# Reading a minibinder interface, swap by swap

The target is a FAS1-like dehydratase domain-containing protein from Chloroflexota.

Target sequence: MSHSESDAGIKFDRRIIGQEVDLGSHYVSEDELVEYAKSLGETNPIYTDRSAALKGPHKRIIATPGYYTAIPLRSSPDPKIQFVSDSFSYMAGQNIQYLKHIGAGDTISARAQVTNVYKKTGRTGSLVFVERRTTYFNQENDIVLIVDSSNVRSDNQDETNGIQG

Starting minibinder: MEEYKLYEITPELIKNVVEFYRKRFKISEDTIITVKVVKDKKTGDKALLLNLSPDDWRLVPLGGPGKFKVKN

Structure prediction before any mutation:
């Protein structure tokens, strides 16, 4: 009842919505995959030893689930929302669809788009949500994963201690 | 069937993961990287929510696919 969703009064260039942006590409080396796996404490040789991986189901070292977040890509599209005062940003949520494994020897590229910008108003103030979809591709143009994310921006005054106005 | 390993989240794991991202993205030692543990609400699978800079958030899954919500 006291909660609403609206894009009214949010100042940004709405032409960005639906525009795909190329984030570039990255060659995935075996060494970096092994290093990343070891940072997680992974000891299973199928992830850390070439000989064991070659005997396994994938016939190569493959990435752990979180590896894609460590790929050095260009920045995701920024709607450049105009706020009256300083604002804070947070991750509100994320949905991840894994379609194919990333593995040693792949070249991974990504494209991203802003899919929605909207405001939720409530008892403690207003939050602006920016939703994005990032799609990751391998060298064969197969989609390997899709990430739908939601980040929140809010005005500084609405966040100070939860006092409603 | 192949399944991703569920990792036990320890201070050492968090430290090692943070160090990897700091090195990969050349983040100054003076910059505080914050870490929060979040869960997939259906499966209970965990992820690390990293803040590498004010506008750079990374949700790092430690297990299988999932839908993650971050508490306000």
């Amino acid at each position: 009842m006291s909660h609403s969703e609206s894009d009214a009064g949010i100042k940004f260039d709405r032409r960005i919505i639906g525009q795909e942006v190329d984030l570039g590409s990255h060659y995935v080396s075996e060494d970096e995959l092994v290093e990343y796996a070891k940072s997680l404490g992974e000891t299973n040789p199928i992830y850390t030893d070439r000989s064991a991986a070659l005997k396994g189901p994938h016939k190569r070292i493959i990435a752990t689930p979180g590896y894609y977040t460590a790929i050095p890509l260009r920045s995701s599209p920024d709607p450049k929302i105009q706020f009256v005062s300083d604002s804070f940003s947070y991750m509100a949520g994320q949905n991840i669809q894994y379609l194919k494994h990333i593995g040693a020897g792949d070249t991974i590229s990504a494209r991203a788009q802003v899919t929605n910008v909207y405001k939720k108003t409530g008892r403690t103030g207003s939050l602006v949500f920016v939703e994005r979809r990032t799609t990751y591709f391998n060298q064969e143009n197969d989609i390997v994963l899709i990430v739908d994310s939601s980040n929140v921006r809010s005005d500084n005054q609405d966040e100070t201690n939860g006092i409603q106005g | 069937m192949e399944e991703y390993k569920l990792y036990e989240i320890t201070p050492e794991l968090i430290k090692n993961v943070v160090e990897f991202y700091r090195k990969r993205f050349k983040i100054s030692e003076d910059t505080i990287i914050t870490v929060k543990v979040v869960k997939d609400k259906k499966t209970g699978d965990k992820a690390l929510l990293l803040n590498l800079s004010p506008d750079d958030w990374r949700l790092v899954p430690l297990g299988g696919p999932g839908k993650f919500k971050v508490k306000n």

All structures here are computer models, and every binding outcome is predicted from them rather than measured.

## Mutant 1

Do the binder swaps Tyr4 to Lys, Leu13 to Ile and Tyr21 to His improve or worsen predicted binding? Neither; they look neutral. In the first helix, His21 keeps a hydrogen bond to target Thr69 but loses target Tyr36, while Ile13 still meets target Leu40. Lys4 gives up its loop contacts at little apparent cost. The starting sequence remains the working design.

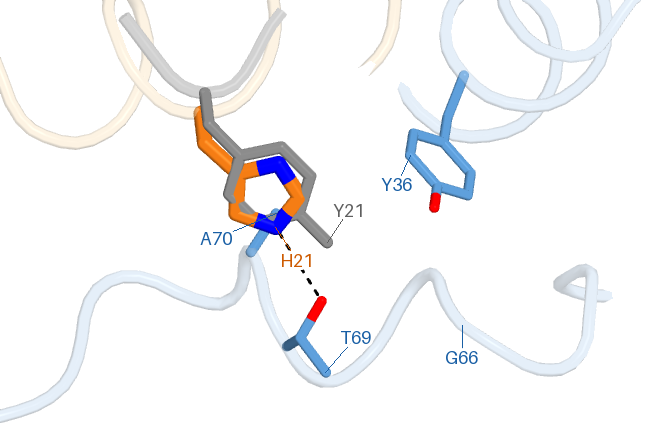
Tyr21 to His near target Tyr36, Thr69 and Ala70, with the old side chain gray, the new orange and target residues blue. Each close-up shows one of several predicted models, with close polar atoms joined by dashes; the text counts only contacts that most of the models share.

## Mutant 2

What's the verdict on Glu2 to Thr and Gly66 to Met? No real change is predicted. Thr2 lets go of target Pro57 and His58, and Met66, in the fourth strand, loses a backbone hydrogen bond to target Ile96. Neither attachment seems essential.

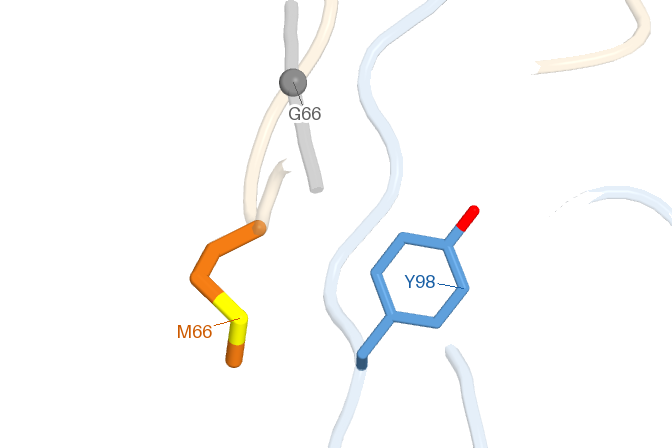
Gly66 to Met near target Tyr98, with the old binder laid onto the new pose.

## Mutant 3

Would Glu2 to Asp, Trp57 to Phe and Gly63 to Ala strengthen, weaken or preserve binding? They preserve it, by this estimate. In the third strand, Phe57 cannot make tryptophan's hydrogen bond to the target Ser89 backbone, yet still covers target Ser89, Tyr90 and Met91. Asp2 stays bonded to target His58, and Ala63 remains peripheral.

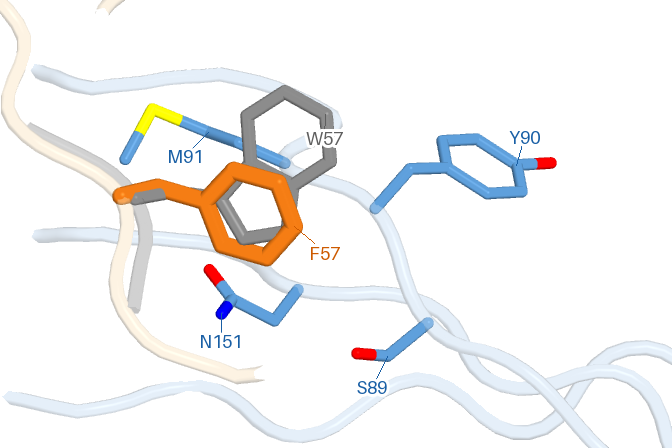
Trp57 to Phe beside target Ser89, Tyr90 and Met91.

## Mutant 4

Does pairing Tyr21 to Phe with Trp57 to Phe help or hurt? It improves predicted binding, and this becomes the working design. Phe21 sheds hydrogen bonds to target Tyr36 and Thr69 but rests against target Thr69 and Ala70. Binder Lys5 also gains a salt bridge to target Glu42. Since Phe57 just appeared in a neutral mutant, Phe21 is the likelier contributor, though it is not isolated. Burying a hydroxyl means stripping away water, a cost its bonds may not repay.

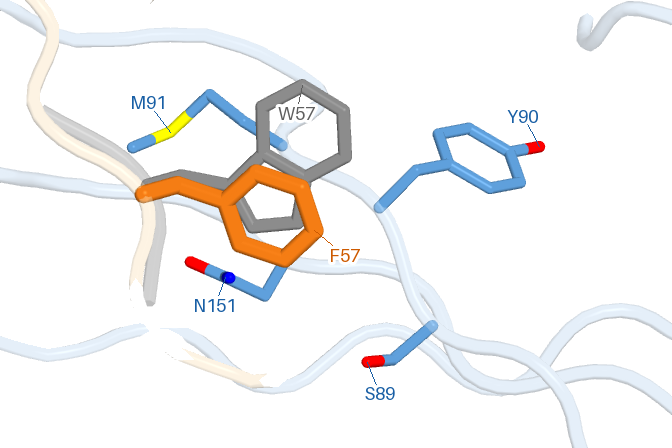
Trp57 to Phe with target Ser89, Tyr90, Met91 and Asn151.

## Mutant 5

What's the verdict on Phe20 to Glu, Phe21 to Asn and Leu62 to Asn? Far weaker predicted binding, with no reliable placement of the binder. The two rings had covered target Glu35, Tyr36, Thr69 and Ala70, whereas Leu62 was marginal. Losing that nonpolar cover, and bringing an acid near target Glu35, plausibly undoes the helix's fit.

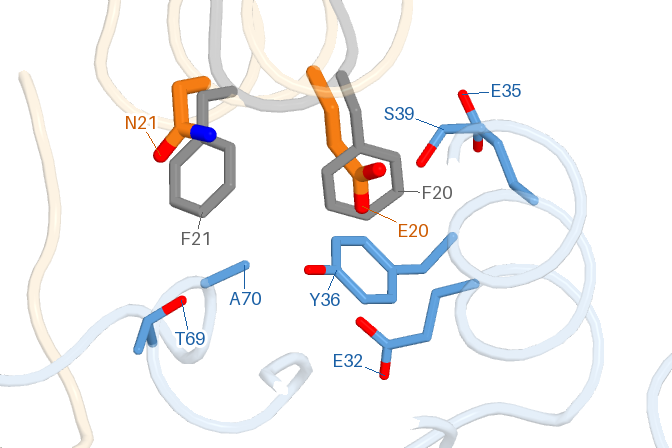
Phe20 to Glu and Phe21 to Asn, laid onto the earlier pose near target Glu35, Tyr36, Thr69 and Ala70.

## Mutant 6

Should we expect Lys41 to Glu and Phe57 to Trp to raise or lower affinity? Neither, in the model. Position 41 lies in a loop off the interface, and Trp57 still lies against target Tyr90 and Met91. Either ring appears to serve.

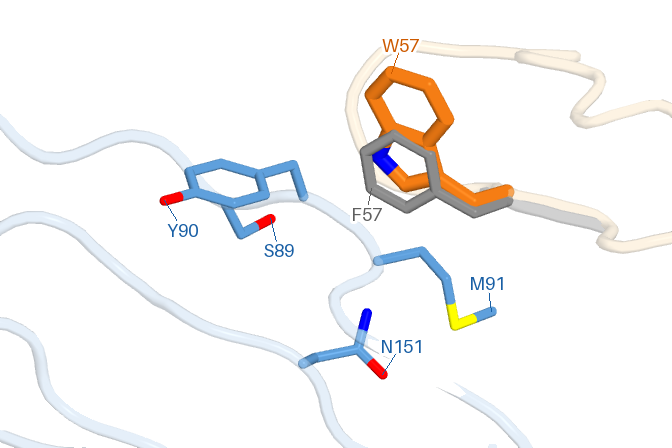
Phe57 to Trp beside target Ser89, Tyr90 and Met91.

## Mutant 7

Does binding hold up under Arg24 to Lys and Lys67 to Arg? It is preserved, by this estimate. Lys24 loses arginine's hydrogen bond to the target Ala70 backbone but keeps the salt bridge to target Glu32, suggesting that charge matters more. Arg67 only grazes target Asn95, where lysine had rested.

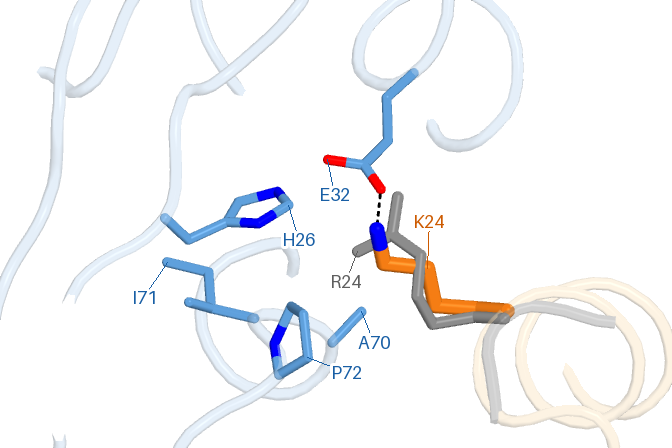
Arg24 to Lys near target Glu32, Ala70 and Pro72.

## Mutant 8

What's the verdict on Glu3 to Asp, Val38 to Ala and Phe68 to Tyr? Favorable: stronger predicted binding, so all three enter the working design. Only position 68 touches the target, and tyrosine, like phenylalanine, contacts target Ile96 while its backbone bonds to target Gln94. Binder Pro61 regains contact with target Ile96, but the contacts do not clearly explain the gain.

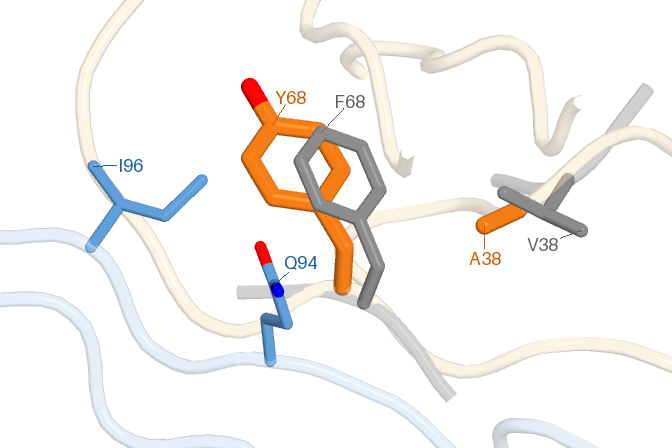
Phe68 to Tyr and Val38 to Ala, with target Gln94 and Ile96.

## Mutant 9

Do Phe57 to Met, Pro61 to Ala and Tyr68 to Leu improve or worsen binding? They worsen the prediction sharply, and the binder shifts. Met57 reaches only target Met91. Ala61 loses proline's contacts with target Gly66, Tyr68 and Ile96, and Leu68 loses target Gln94 and Ile96. Removing these rings together probably leaves the binder's strands poorly seated.

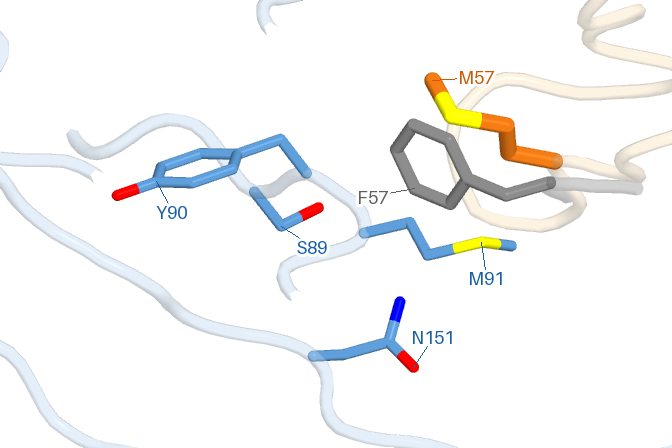
Phe57 to Met beside target Ser89, Tyr90 and Met91.

## Mutant 10

Would Phe21 to Tyr, Arg24 to Gln and Gly63 to Asp strengthen, weaken or preserve binding? They weaken it, by this estimate. Tyr21 recovers its hydrogen bonds, Gln24 replaces the salt bridge to target Glu32 with a hydrogen bond, and Asp63 makes no lasting contact. The returning hydroxyl and the missing charge are both plausible causes.

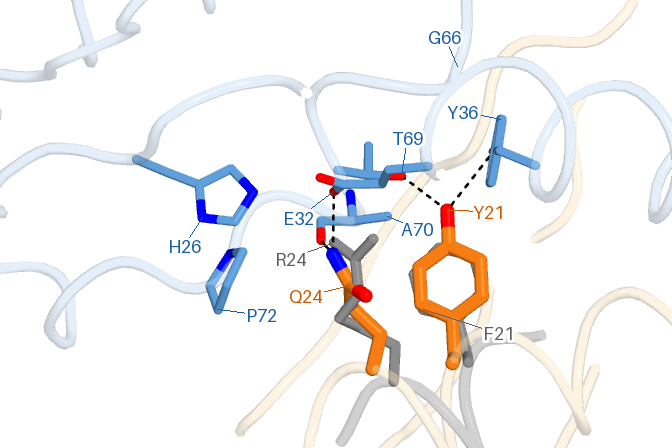
Phe21 to Tyr and Arg24 to Gln near target Glu32, Tyr36, Thr69 and Ala70.

## Mutant 11

What's the verdict on Glu2 to Arg and Phe57 to Tyr? Predicted binding hardly moves. Position 2 is now off the interface with either charge. Tyr57 lies against target Tyr90 and Met91 and adds a hydrogen bond to the target Ser89 backbone, with no evident benefit.

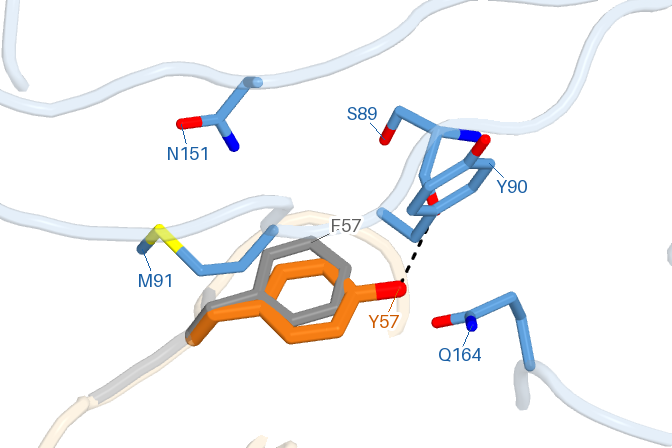
Phe57 to Tyr beside target Ser89, Tyr90 and Met91.

## Mutant 12

Do Leu59 to Gln, Pro65 to Phe and Tyr68 to Phe help or hurt? They hurt predicted binding badly. Gln59 puts a polar amide beside target Met91 and loses target Gly93. Phe65 still touches target Tyr98, but Phe68 leaves target Gln94 and Ile96. Earlier designs held those contacts with Phe68, so the polar strand residue or the loop's lost proline is more suspect.

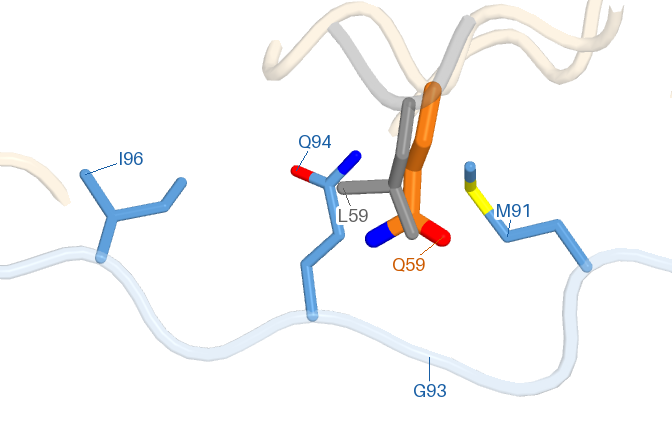
Leu59 to Gln near target Met91, Gly93 and Gln94.

## Mutant 13

How does binding fare with Arg24 to Gln, Leu59 to Ile and Pro61 to Asp? It weakens, by this estimate, and the binder moves. Gln24 again forfeits the salt bridge, Ile59 loses target Gly93, and Asp61 abandons proline's site beside target Tyr68 and Ile96. Both replacements of Pro61 accompany a shift, hinting that it helps fix the binder's position.

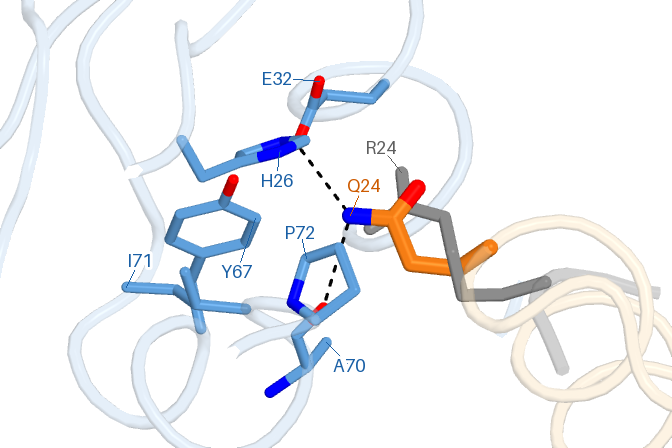
Arg24 to Gln near target Glu32, Ala70 and Pro72.

## Mutant 14

What's the verdict on Phe20 to Leu and Phe57 to Tyr? No real change in predicted binding. Leu20 keeps target Glu35 and Tyr36, trading target Ala70 for Ser39, while Tyr57 covers the usual patch. Position 20 seems to need nonpolar bulk, with a ring optional.

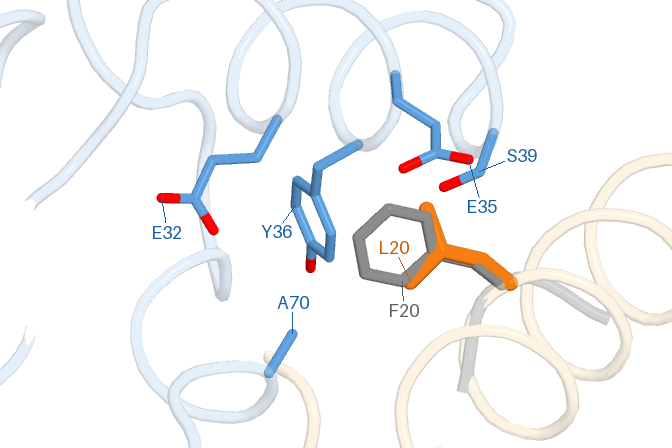
Phe20 to Leu near target Glu35, Tyr36, Ser39 and Ala70.

## Mutant 15

Do Leu13 to Arg, Phe57 to Gly and Arg58 to Gln improve or worsen binding? They worsen it in the model. Arg13 retains target Leu40 and bonds to its backbone, while Gln58 touches target Thr69 without arginine's hydrogen bond. Gly57 has no side chain to cover target Ser89 through Met91, probably the main loss.

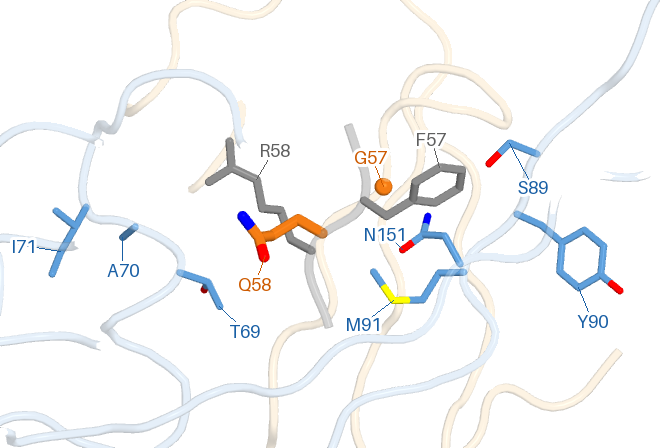
Phe57 to Gly and Arg58 to Gln near target Thr69, Ser89, Tyr90 and Met91.

## Mutant 16

Would Leu13 to Thr, Leu49 to Tyr and Leu59 to Phe strengthen, weaken or preserve binding? They weaken it, by this estimate. Thr13 scarcely reaches target Leu40. Tyr49, in the second strand, adds a hydrogen bond to the target Met91 backbone, and Phe59 keeps leucine's partners. Thinner cover of target Leu40 or crowding around target Met91 could be responsible.

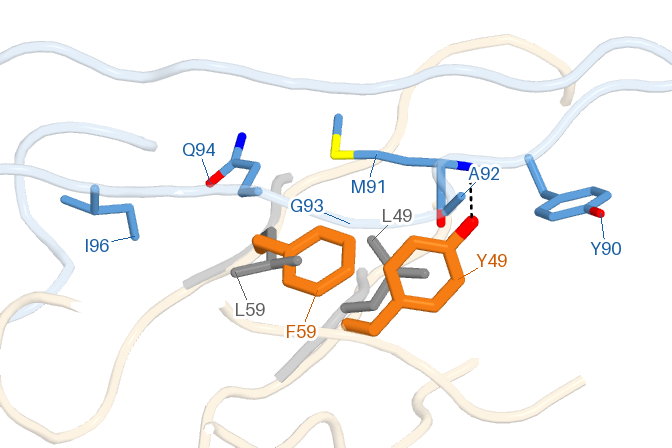
Leu59 to Phe and Leu49 to Tyr around target Met91, Gly93 and Gln94.

## Mutant 17

What's the verdict on Tyr7 to Phe and Phe21 to Arg? Unfavorable: much weaker predicted binding. Phe7, in the opening loop, loses its hydrogen bond to target Glu42 and its contact with target Pro65. Arg21 bonds to target Tyr36 and Thr69 but no longer nestles against target Thr69 and Ala70. That site probably prefers a ring to a partly buried charge.

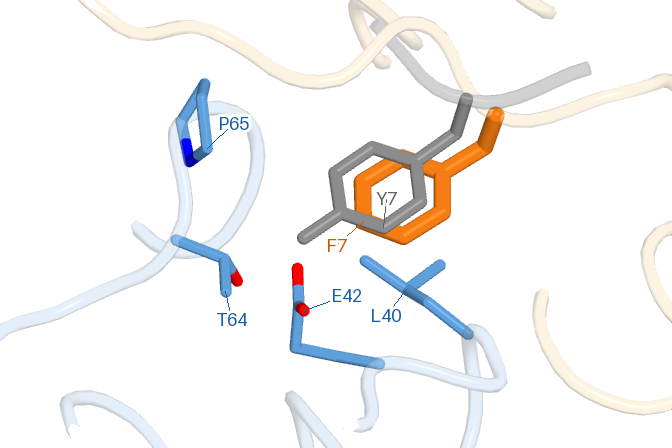
Tyr7 to Phe near target Leu40, Glu42 and Pro65.

## Mutant 18

Do Val17 to Tyr and Val70 to Phe help or hurt? They greatly worsen predicted binding. Tyr17 meets target Leu40 instead of Ser39, and its helix neighbors Leu13 and Asn16 lose their contacts. Phe70 keeps target Met91 but loses the backbone hydrogen bond to target Ala92. The rings may be too large for sites that fitted valine.

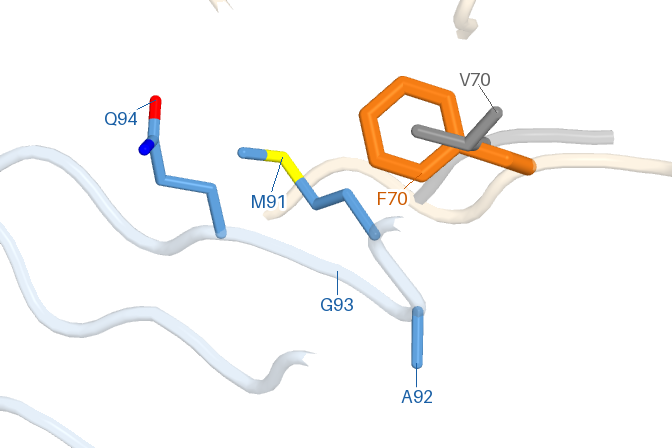
Val70 to Phe near target Met91 and Ala92.

## Mutant 19

Do Phe21 to Gln and Arg24 to Asp strengthen, weaken or preserve binding? They weaken it severely, by this estimate, and the model finds no dependable complex. Gln21 removes the ring from target Thr69 and Ala70, and Asp24 would likely repel target Glu32, which arginine attracted.

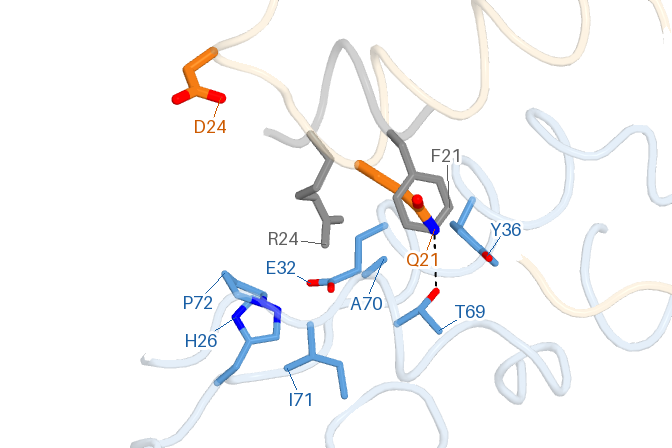
Phe21 to Gln and Arg24 to Asp near target Glu32, Thr69 and Ala70.

## What the predictions favor

The best design is mutant 8, with a confidently modeled interface. It carries Glu3 to Asp, Tyr21 to Phe, Val38 to Ala, Trp57 to Phe and Phe68 to Tyr.

Final sequence: MEDYKLYEITPELIKNVVEFFRKRFKISEDTIITVKVAKDKKTGDKALLLNLSPDDFRLVPLGGPGKYKVKN

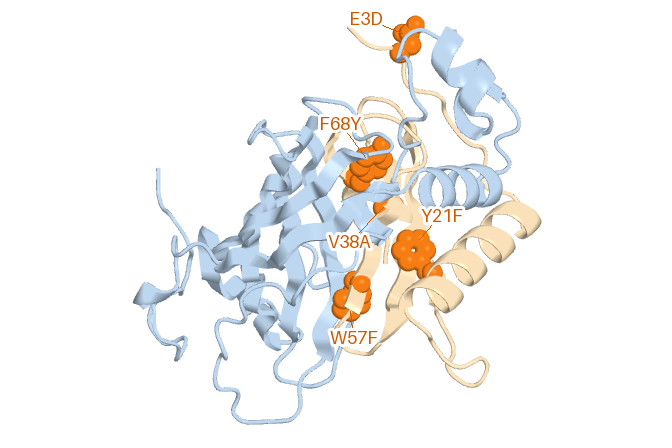
The final complex, with the target pale blue, the binder pale orange and side chains that differ from the start as orange spheres.

Because swaps came in groups, each position's preference is an inference. On the binder's helix, the predictions favor nonpolar bulk at 20 against target Tyr36, a ring at 21 (preferably Phe) against target Thr69 and Ala70, and Arg or Lys at 24 facing target Glu32. Leu or Ile at 13 covers target Leu40, and Tyr7 bonds to target Glu42.

On the binder's strands, they favor an aromatic residue at 57 and Leu59 around target Met91, with Pro61 and an aromatic residue at 68 against target Ile96. The backbones of binder Tyr68 and Val70 pair with target Gln94 and Ala92.

They disfavor acids at binder positions 20 and 24, nonaromatic polar side chains at 21, loss of the rings at 57 and 61, and extra bulk at 17 and 70. Added hydrogen bonds do not appear to make up for lost nonpolar fit.